# Variants of a minibinder against a Bacilli eL8/eL30/eS12/Gadd45 domain protein

The target was a ribosomal protein eL8/eL30/eS12/Gadd45 domain-containing protein from Bacilli.

Target sequence: MNRTKALNMLGLAMRAGKLVTGEEMTLKEIRNEKAALIILASDAGKNTQKKIKDKSSYYEIPLLDAFSTDEISAAIGKPRMVIGILDQGFARKVQELILG

Starting minibinder, the first reference: SRLERKADRYAKKTMRALRKGKIRRAVKFAKKLYRVALKNPKDPQGKLYLITFAALFKKHAPRSPKKERRRLLKAAKELKKAIKKIRKALSQ

Predicted complex (target, then binder):
Amino acid sequence: MNRTKALNMLGLAMRAGKLVTGEEMTLKEIRNEKAALIILASDAGKNTQKKIKDKSSYYEIPLLDAFSTDEISAAIGKPRMVIGILDQGFARKVQELILG
Amino acid sequence: SRLERKADRYAKKTMRALRKGKIRRAVKFAKKLYRVALKNPKDPQGKLYLITFAALFKKHAPRSPKKERRRLLKAAKELKKAIKKIRKALSQ
């Protein structure tokens, strides 16, 4: 697994304007069916985990929870537990890099 | 619940096997996973595991040798069939 490369890809996607971040904006883009992949912090609280996972499941969007809040926040430059990747290309790259 | 804990366990084993490149084990645990998910279709987490692994198996397949590629694509199709059964069960 290429953790560092996957986190760097999140940073690139943030700078390219291809992410939404935060619980409410991510839920919005899940409902609008614009989210290609959800990144949920492994240490998010149970209420946040349930809310995001329920919506991802309903709208059938893949979800990965391999990174902590600190790792996600450092990668994108702001404190966040939830990210939606809006671009299919970035989403595929992150999925590929998590597998190694 | 016990079914939820089983799904969590099989999902962890599936992911671990995938990361290690042990494709036969990953497919084995994914089959156990969807069988458990089908027994508990109202659990959103179970369905979400199937959605996520179907995507990961499909993404991994082109990078695998021919025999493992076929196993991954077949397993991804089985995961998608299970997702359809769960979707249908929830719409009733």

Structures and binding changes alike came from a model's predictions for each variant, not from measurement.

## Trial 1: A55L

A55L enlarged an alanine in binder helix 3 that rested against target P62. The variant ranked worse than the reference and was set aside. It could not be placed on the target with confidence, so the leucine's contacts were unknown. The helix probably lay too close to the proline ring to accommodate a larger side chain.

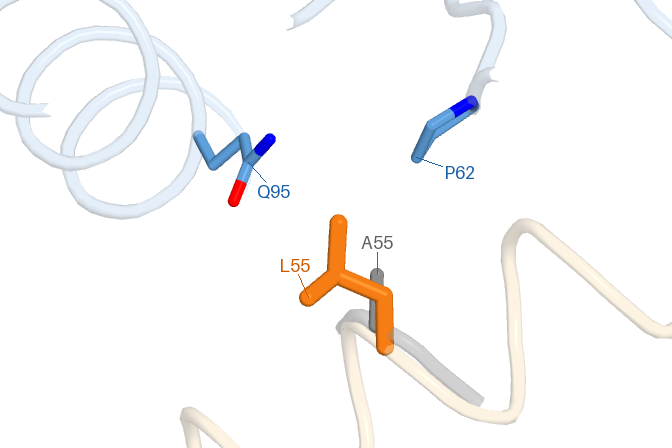
Binder edit A55L beside target P62 and Q95, with the old side chain in gray, the new one in orange and the target's residues in blue. Dashes in these pictures mark polar contacts in a single prediction; the description keeps to bonds found in a majority of the models.

## Trial 2: H60A

H60A removed a histidine ring in binder helix 3 that leaned on target L99. Computed binding went up sharply, and this variant became the reference. The alanine only grazed L99, while binder R63, in the following loop, gained a hydrogen bond to the backbone of target E96. Removing a bulky, partly polar ring may have let this end of the helix settle more comfortably against the target.

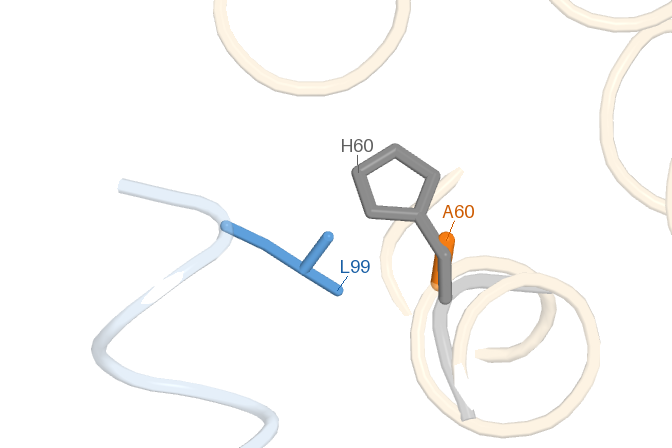
Binder edit H60A next to target L99.

## Trial 3: L56R

In binder helix 3, L56R put arginine in place of a leucine that contacted target Q95 and L99. The result ranked far worse, leaving the reference unchanged. No reliable bound arrangement emerged. A likely reason was that a long, charged side chain made a poor substitute for leucine against the nonpolar surface of target L99.

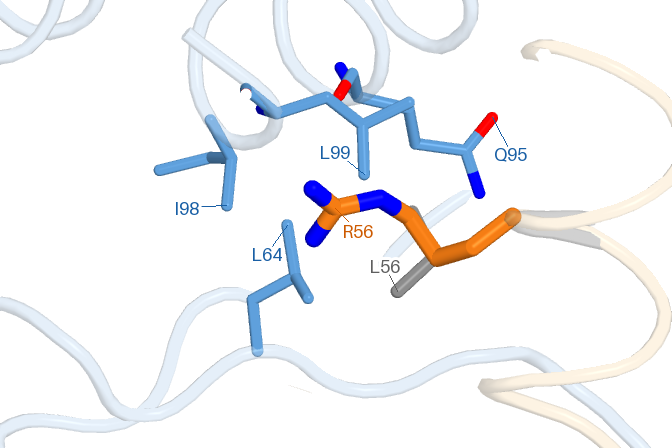
Binder edit L56R, laid onto the reference pose, with target L64, Q95, I98 and L99.

## Trial 4: K47R

K47R changed a lysine in binder helix 3 that hydrogen-bonded to the backbone of target S57 and lay along target E60, forming a salt bridge with it. The edit was expected to hurt binding badly and was dropped. The variant's position on the target was uncertain. Since arginine kept the positive charge, the site seemed to depend also on lysine's particular reach and compact tip.

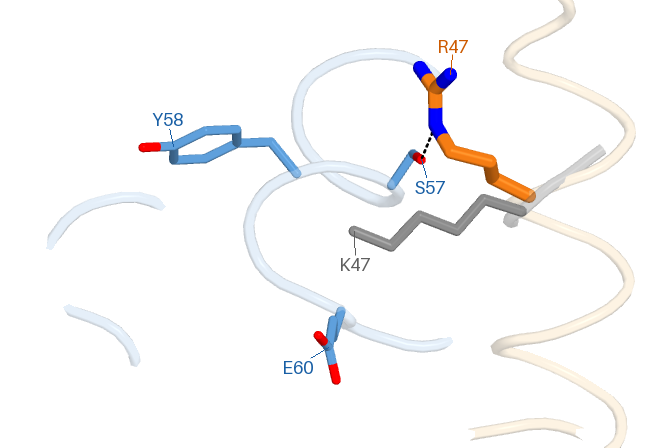
Binder edit K47R with target S57, Y58 and E60.

## Trial 5: I51M

I51M replaced an isoleucine in binder helix 3 that nestled against target S57, E60, I61 and P62, where a target helix gave way to a loop. Computed binding went down steeply, and the isoleucine stayed. The prediction did not settle on a binding mode. Methionine was also hydrophobic, but its flexible, unbranched chain probably could not reproduce isoleucine's compact fit.

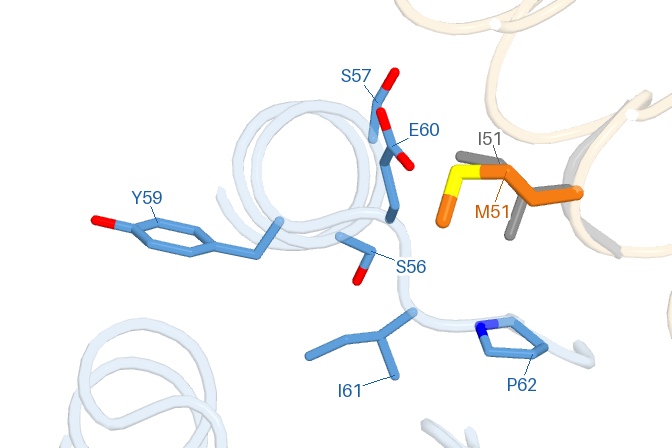
Binder edit I51M, overlaid on the reference pose, with target S56, S57, Y59, E60, I61 and P62.

## Trial 6: L56M

L56M introduced methionine where the binder's leucine touched target Q95 and L99. This variant ranked worse and was not kept. The methionine still met L99 but lost the contact with Q95. Nonpolar character apparently preserved part of the interaction, while leucine's forked end was better shaped to span both residues of the target's last helix.

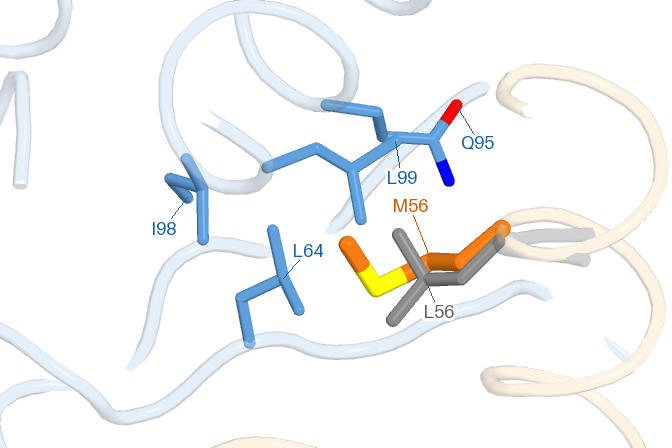
Binder edit L56M among target L64, Q95, I98 and L99.

## Trial 7: L48G

L48G stripped the side chain from a leucine in binder helix 3 that sat among target K53, S56, S57 and L63. A large drop in computed binding followed, so the reference stood. The modelled complex was too uncertain to yield contacts. Glycine presumably left the leucine's space unfilled, and its flexibility may also have loosened the helix.

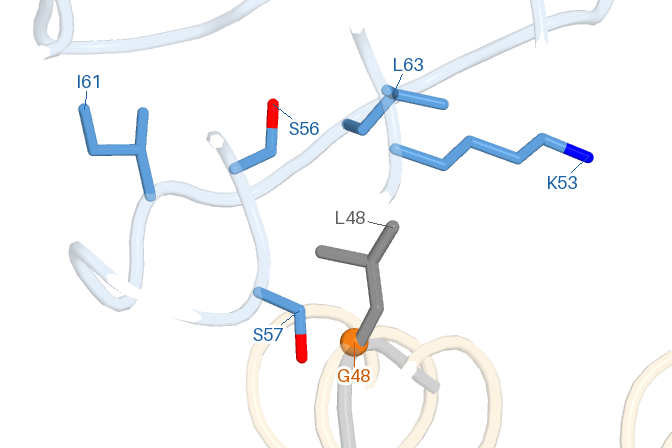
Binder edit L48G, laid onto the reference pose, with target K53, S56, S57, I61 and L63.

## Trial 8: R19Q

R19Q exchanged an arginine in binder helix 1, which only brushed target I98 and L99, for glutamine. The variant ranked better and took over as the reference, now carrying H60A and R19Q. The glutamine lay against target M1 and hydrogen-bonded to the backbone of target I98. A shorter, neutral amide may have suited the end of the target's last helix, where backbone carbonyls would tend to be free to accept a hydrogen bond.

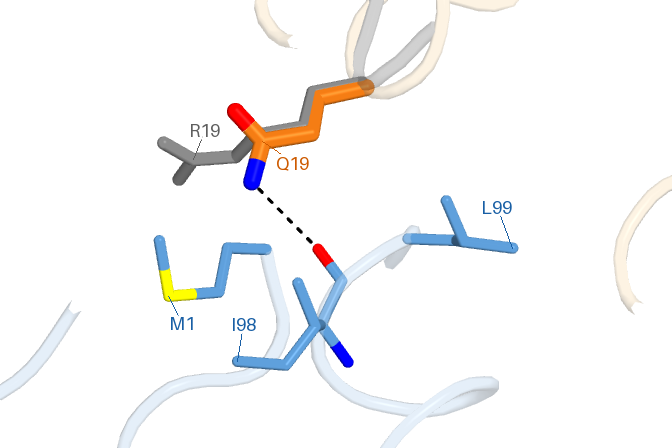
Binder edit R19Q near target M1, I98 and L99.

## Trial 9: K47Q

K47Q placed a neutral amide where the binder's lysine had bonded to the backbone of target S57 and paired with target E60. It ranked far worse than the reference and was discarded. No trustworthy placement was found. Glutamine could in principle donate a hydrogen bond, but it lacked both the charge and the reach that probably let lysine serve two partners.

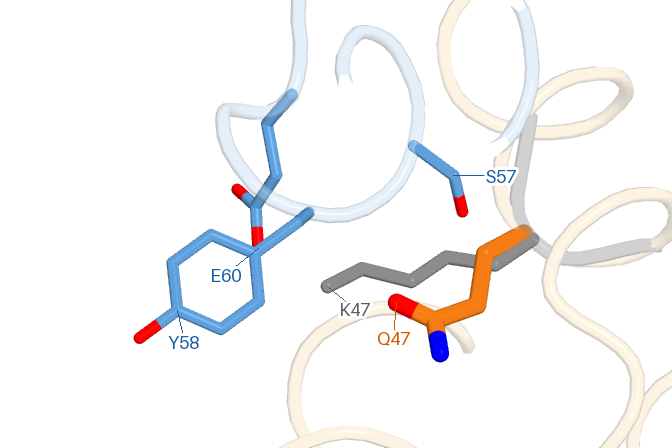
Binder edit K47Q, superimposed on the reference pose, with target S57, Y58 and E60.

## Trial 10: I51M

I51M was applied again, this time to the reference containing R19Q, at the binder isoleucine that touched target S57, E60, I61 and P62. Once more computed binding fell a long way, and the edit was not retained. The bound arrangement was again unresolved. The added contacts from binder helix 1 evidently did not compensate for a change of shape here.

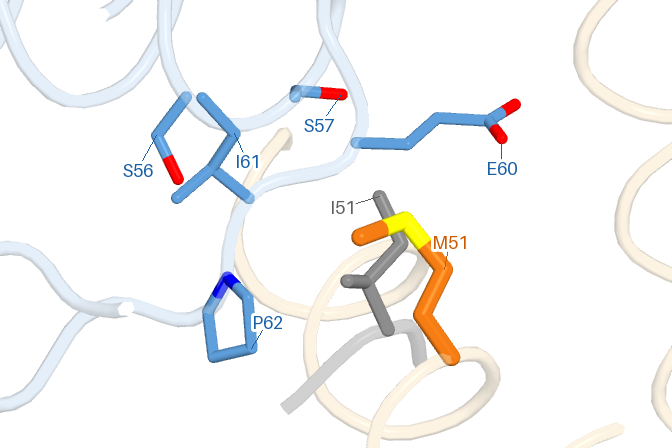
Binder edit I51M with target S56, S57, E60, I61 and P62.

## Trial 11: L48T

L48T substituted a smaller, polar residue for the binder leucine that contacted target K53, S56, S57 and L63. The change was expected to hurt greatly, and the leucine remained. Threonine still touched target S56 and L63, and it made hydrogen bonds to the backbone of target K53 and S57 in place of the packing there. Those bonds probably could not repay the lost nonpolar bulk and the cost of taking a hydroxyl out of water.

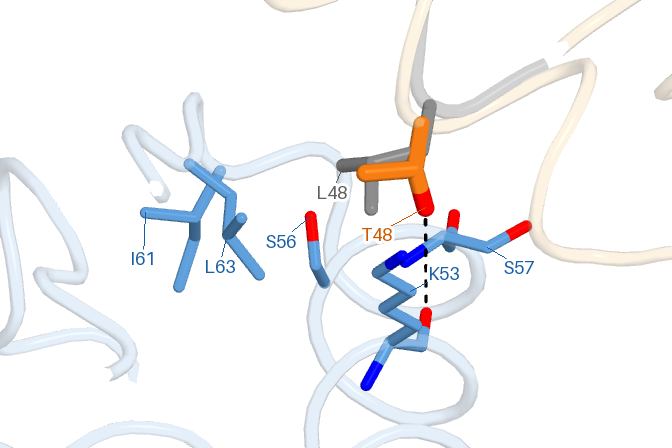
Binder edit L48T amid target K53, S56, S57, I61 and L63.

## Trial 12: K47E

K47E reversed the charge of the binder lysine that linked target E60 and the backbone of target S57. Computed binding went down heavily, and the reference held. The variant had no dependable docked position. Glutamate would be expected to repel E60 and could not donate the backbone hydrogen bond. Together with the arginine and glutamine results, this suggested a need for lysine's charge and geometry together.

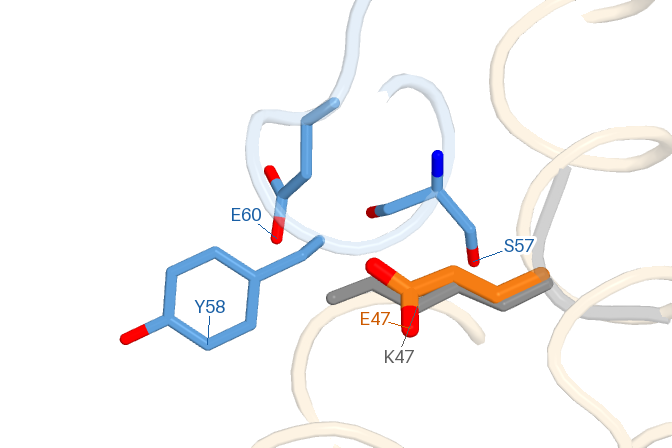
Binder edit K47E, laid onto the reference pose, with target S57, Y58 and E60.

## Trial 13: P44T

P44T altered a proline early in binder helix 3 that rested on target D54 and made a hydrogen bond through its backbone to target S57. The variant ranked worse and was left behind. Threonine touched target K53 and hydrogen-bonded to D54, but the bond to S57 was gone. Proline's rigid ring may have both shaped the start of the helix and supplied a snug nonpolar contact.

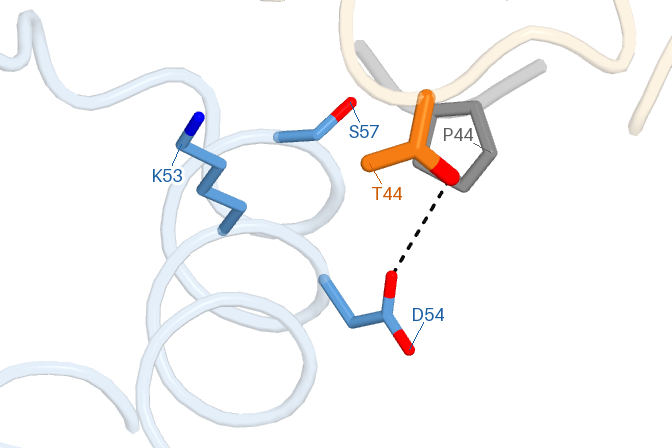
Binder edit P44T beside target K53, D54 and S57.

## Trial 14: P44S

P44S put serine in place of the same binder proline, which contacted target D54 and S57. Against the reference it ranked far worse, so proline was kept. Serine preserved both contacts and added a hydrogen bond to D54, while binder K59 gained packing and a salt bridge with target E96. These contacts did not explain the decline. Lost rigidity was a possible cause, with serine offering even less restraint and bulk than threonine.

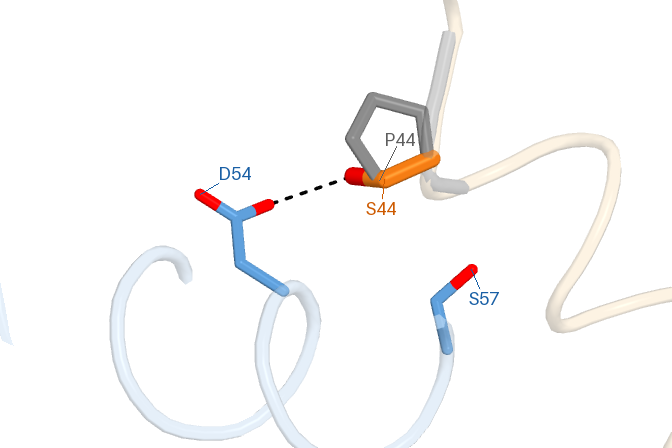
Binder edit P44S beside target D54 and S57.

## Trial 15: L48Y

L48Y brought an aromatic ring to the binder position where leucine met target K53, S56, S57 and L63. Computed binding dropped markedly, and the edit went no further. The prediction left the binder's placement in doubt. Tyrosine was probably too large for the site. With glycine and threonine also disfavored, the position appeared to call for a medium-sized aliphatic side chain.

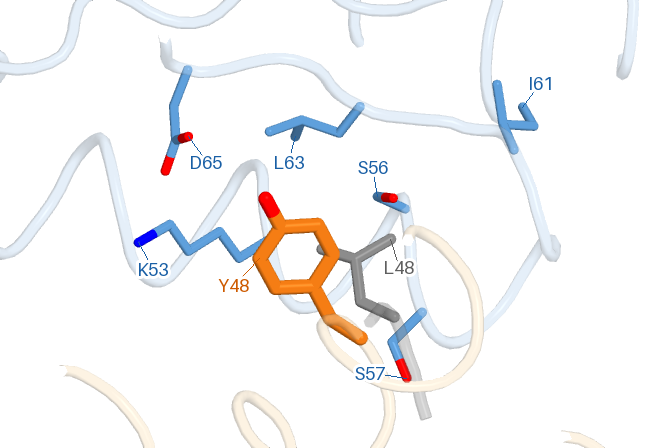
Binder edit L48Y with target K53, S56, S57, I61, L63 and D65.

## Trial 16: I51A

I51A trimmed to a methyl group the binder isoleucine lying against target S57, E60, I61 and P62. This was expected to hurt severely, and the reference did not change. No convincing complex was predicted. Alanine likely covered too little of the target loop, and the methionine trials implied that bulk helped only when it came in a suitable shape.

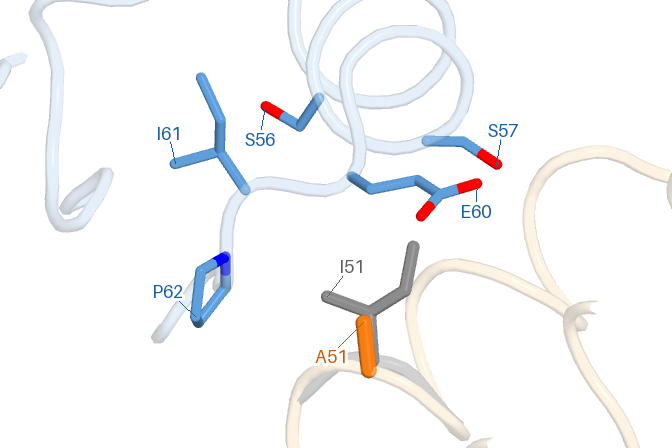
Binder edit I51A, overlaid on the reference pose, with target S56, S57, E60, I61 and P62.

## Trial 17: I83W

In binder helix 4, I83W swapped in tryptophan for an isoleucine that made only glancing contact with target E60. The variant ranked far worse and was rejected. Its orientation on the target was unreliable, so contacts gave no explanation. The large ring may have disturbed the binder's own packing or crowded the salt bridges from binder K47 and R87 to target E60.

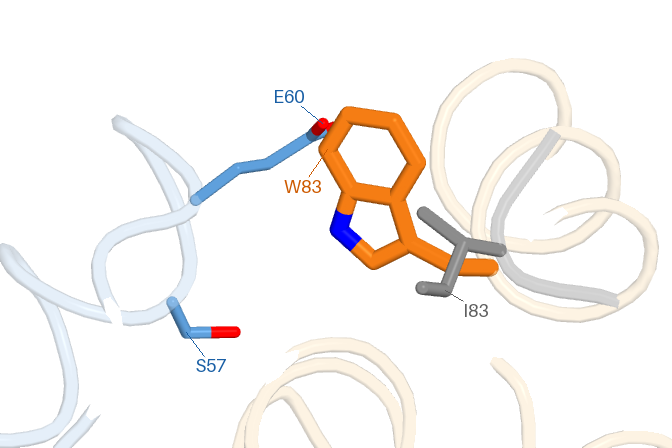
Binder edit I83W, laid onto the reference pose, with target S57 and E60.

## Trial 18: D8A

D8A removed a negative charge from binder helix 1, at a position with no consistent target contact. Computed binding went up substantially, and the variant became the reference. The alanine made no lasting contact with the target either, although binder K59 gained packing against target E96. That hardly explained the result, since the same gain had accompanied P44S. Alanine's greater helix-forming tendency may have steadied the binder's fold.

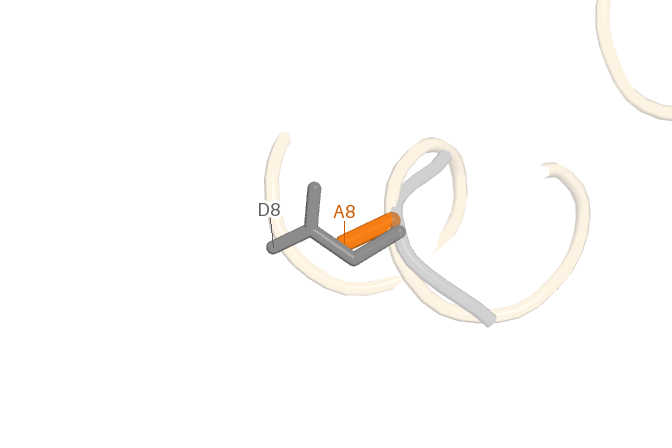
Binder edit D8A, with no target residue close enough to be drawn.

## The final design and what the target wanted

The best design overall came from trial 18 and combined D8A, R19Q and H60A. It ranked far better than the start, and its interface was predicted with confidence.

Final sequence: SRLERKAARYAKKTMRALQKGKIRRAVKFAKKLYRVALKNPKDPQGKLYLITFAALFKKAAPRSPKKERRRLLKAAKELKKAIKKIRKALSQ

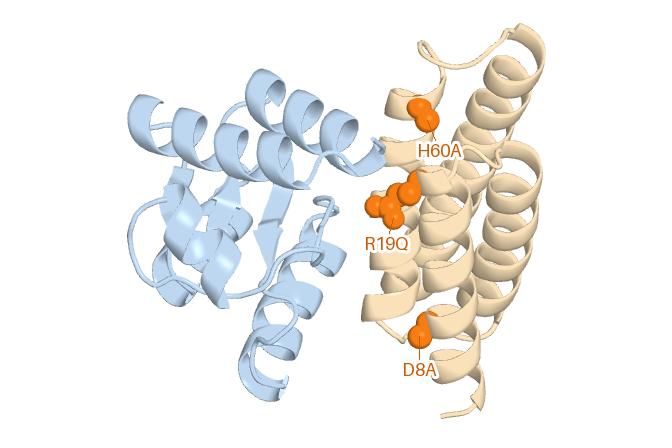
The whole final complex, with the target in pale blue, the binder in pale orange and the side chains that differ from the start as orange spheres.

The predictions favored an interface carried by binder helix 3, with closely fitted aliphatic side chains. Leucine was preferred at binder position 48, against target K53, S56, S57 and L63, and isoleucine at 51, against target S57 and the loop from E60 to P62. A small alanine at binder position 55 suited target P62, and leucine at 56 spanned target Q95 and L99. Near the start of the helix, binder P44 ranked above both hydroxyl-bearing replacements.

Among polar contacts, the predictions strongly favored binder K47, which joined target E60 and the backbone of target S57. They also preferred glutamine at binder position 19, whose bond to the backbone of target I98 persisted in the final model, and alanine at binder positions 8 and 60, neither of which made substantial target contact. Other contacts were present but never tested by an edit: binder Q45 with target K53, binder T52 with the backbone of target L63, binder K59 with target R92, Q95 and E96, binder R63 with the backbone of target E96 and G100, and binder R87 with target E60.

On the binder, the predictions disfavored added bulk at 48, 55 or 83, smaller residues at 48 or 51, methionine at 51 or 56, arginine at 56 and every replacement tried for K47. Extra hydrogen bonds at 44 or 48 did not make up for the original side chains. The gains in computed binding all came from the edge of the interface or away from it, with the central contacts left intact.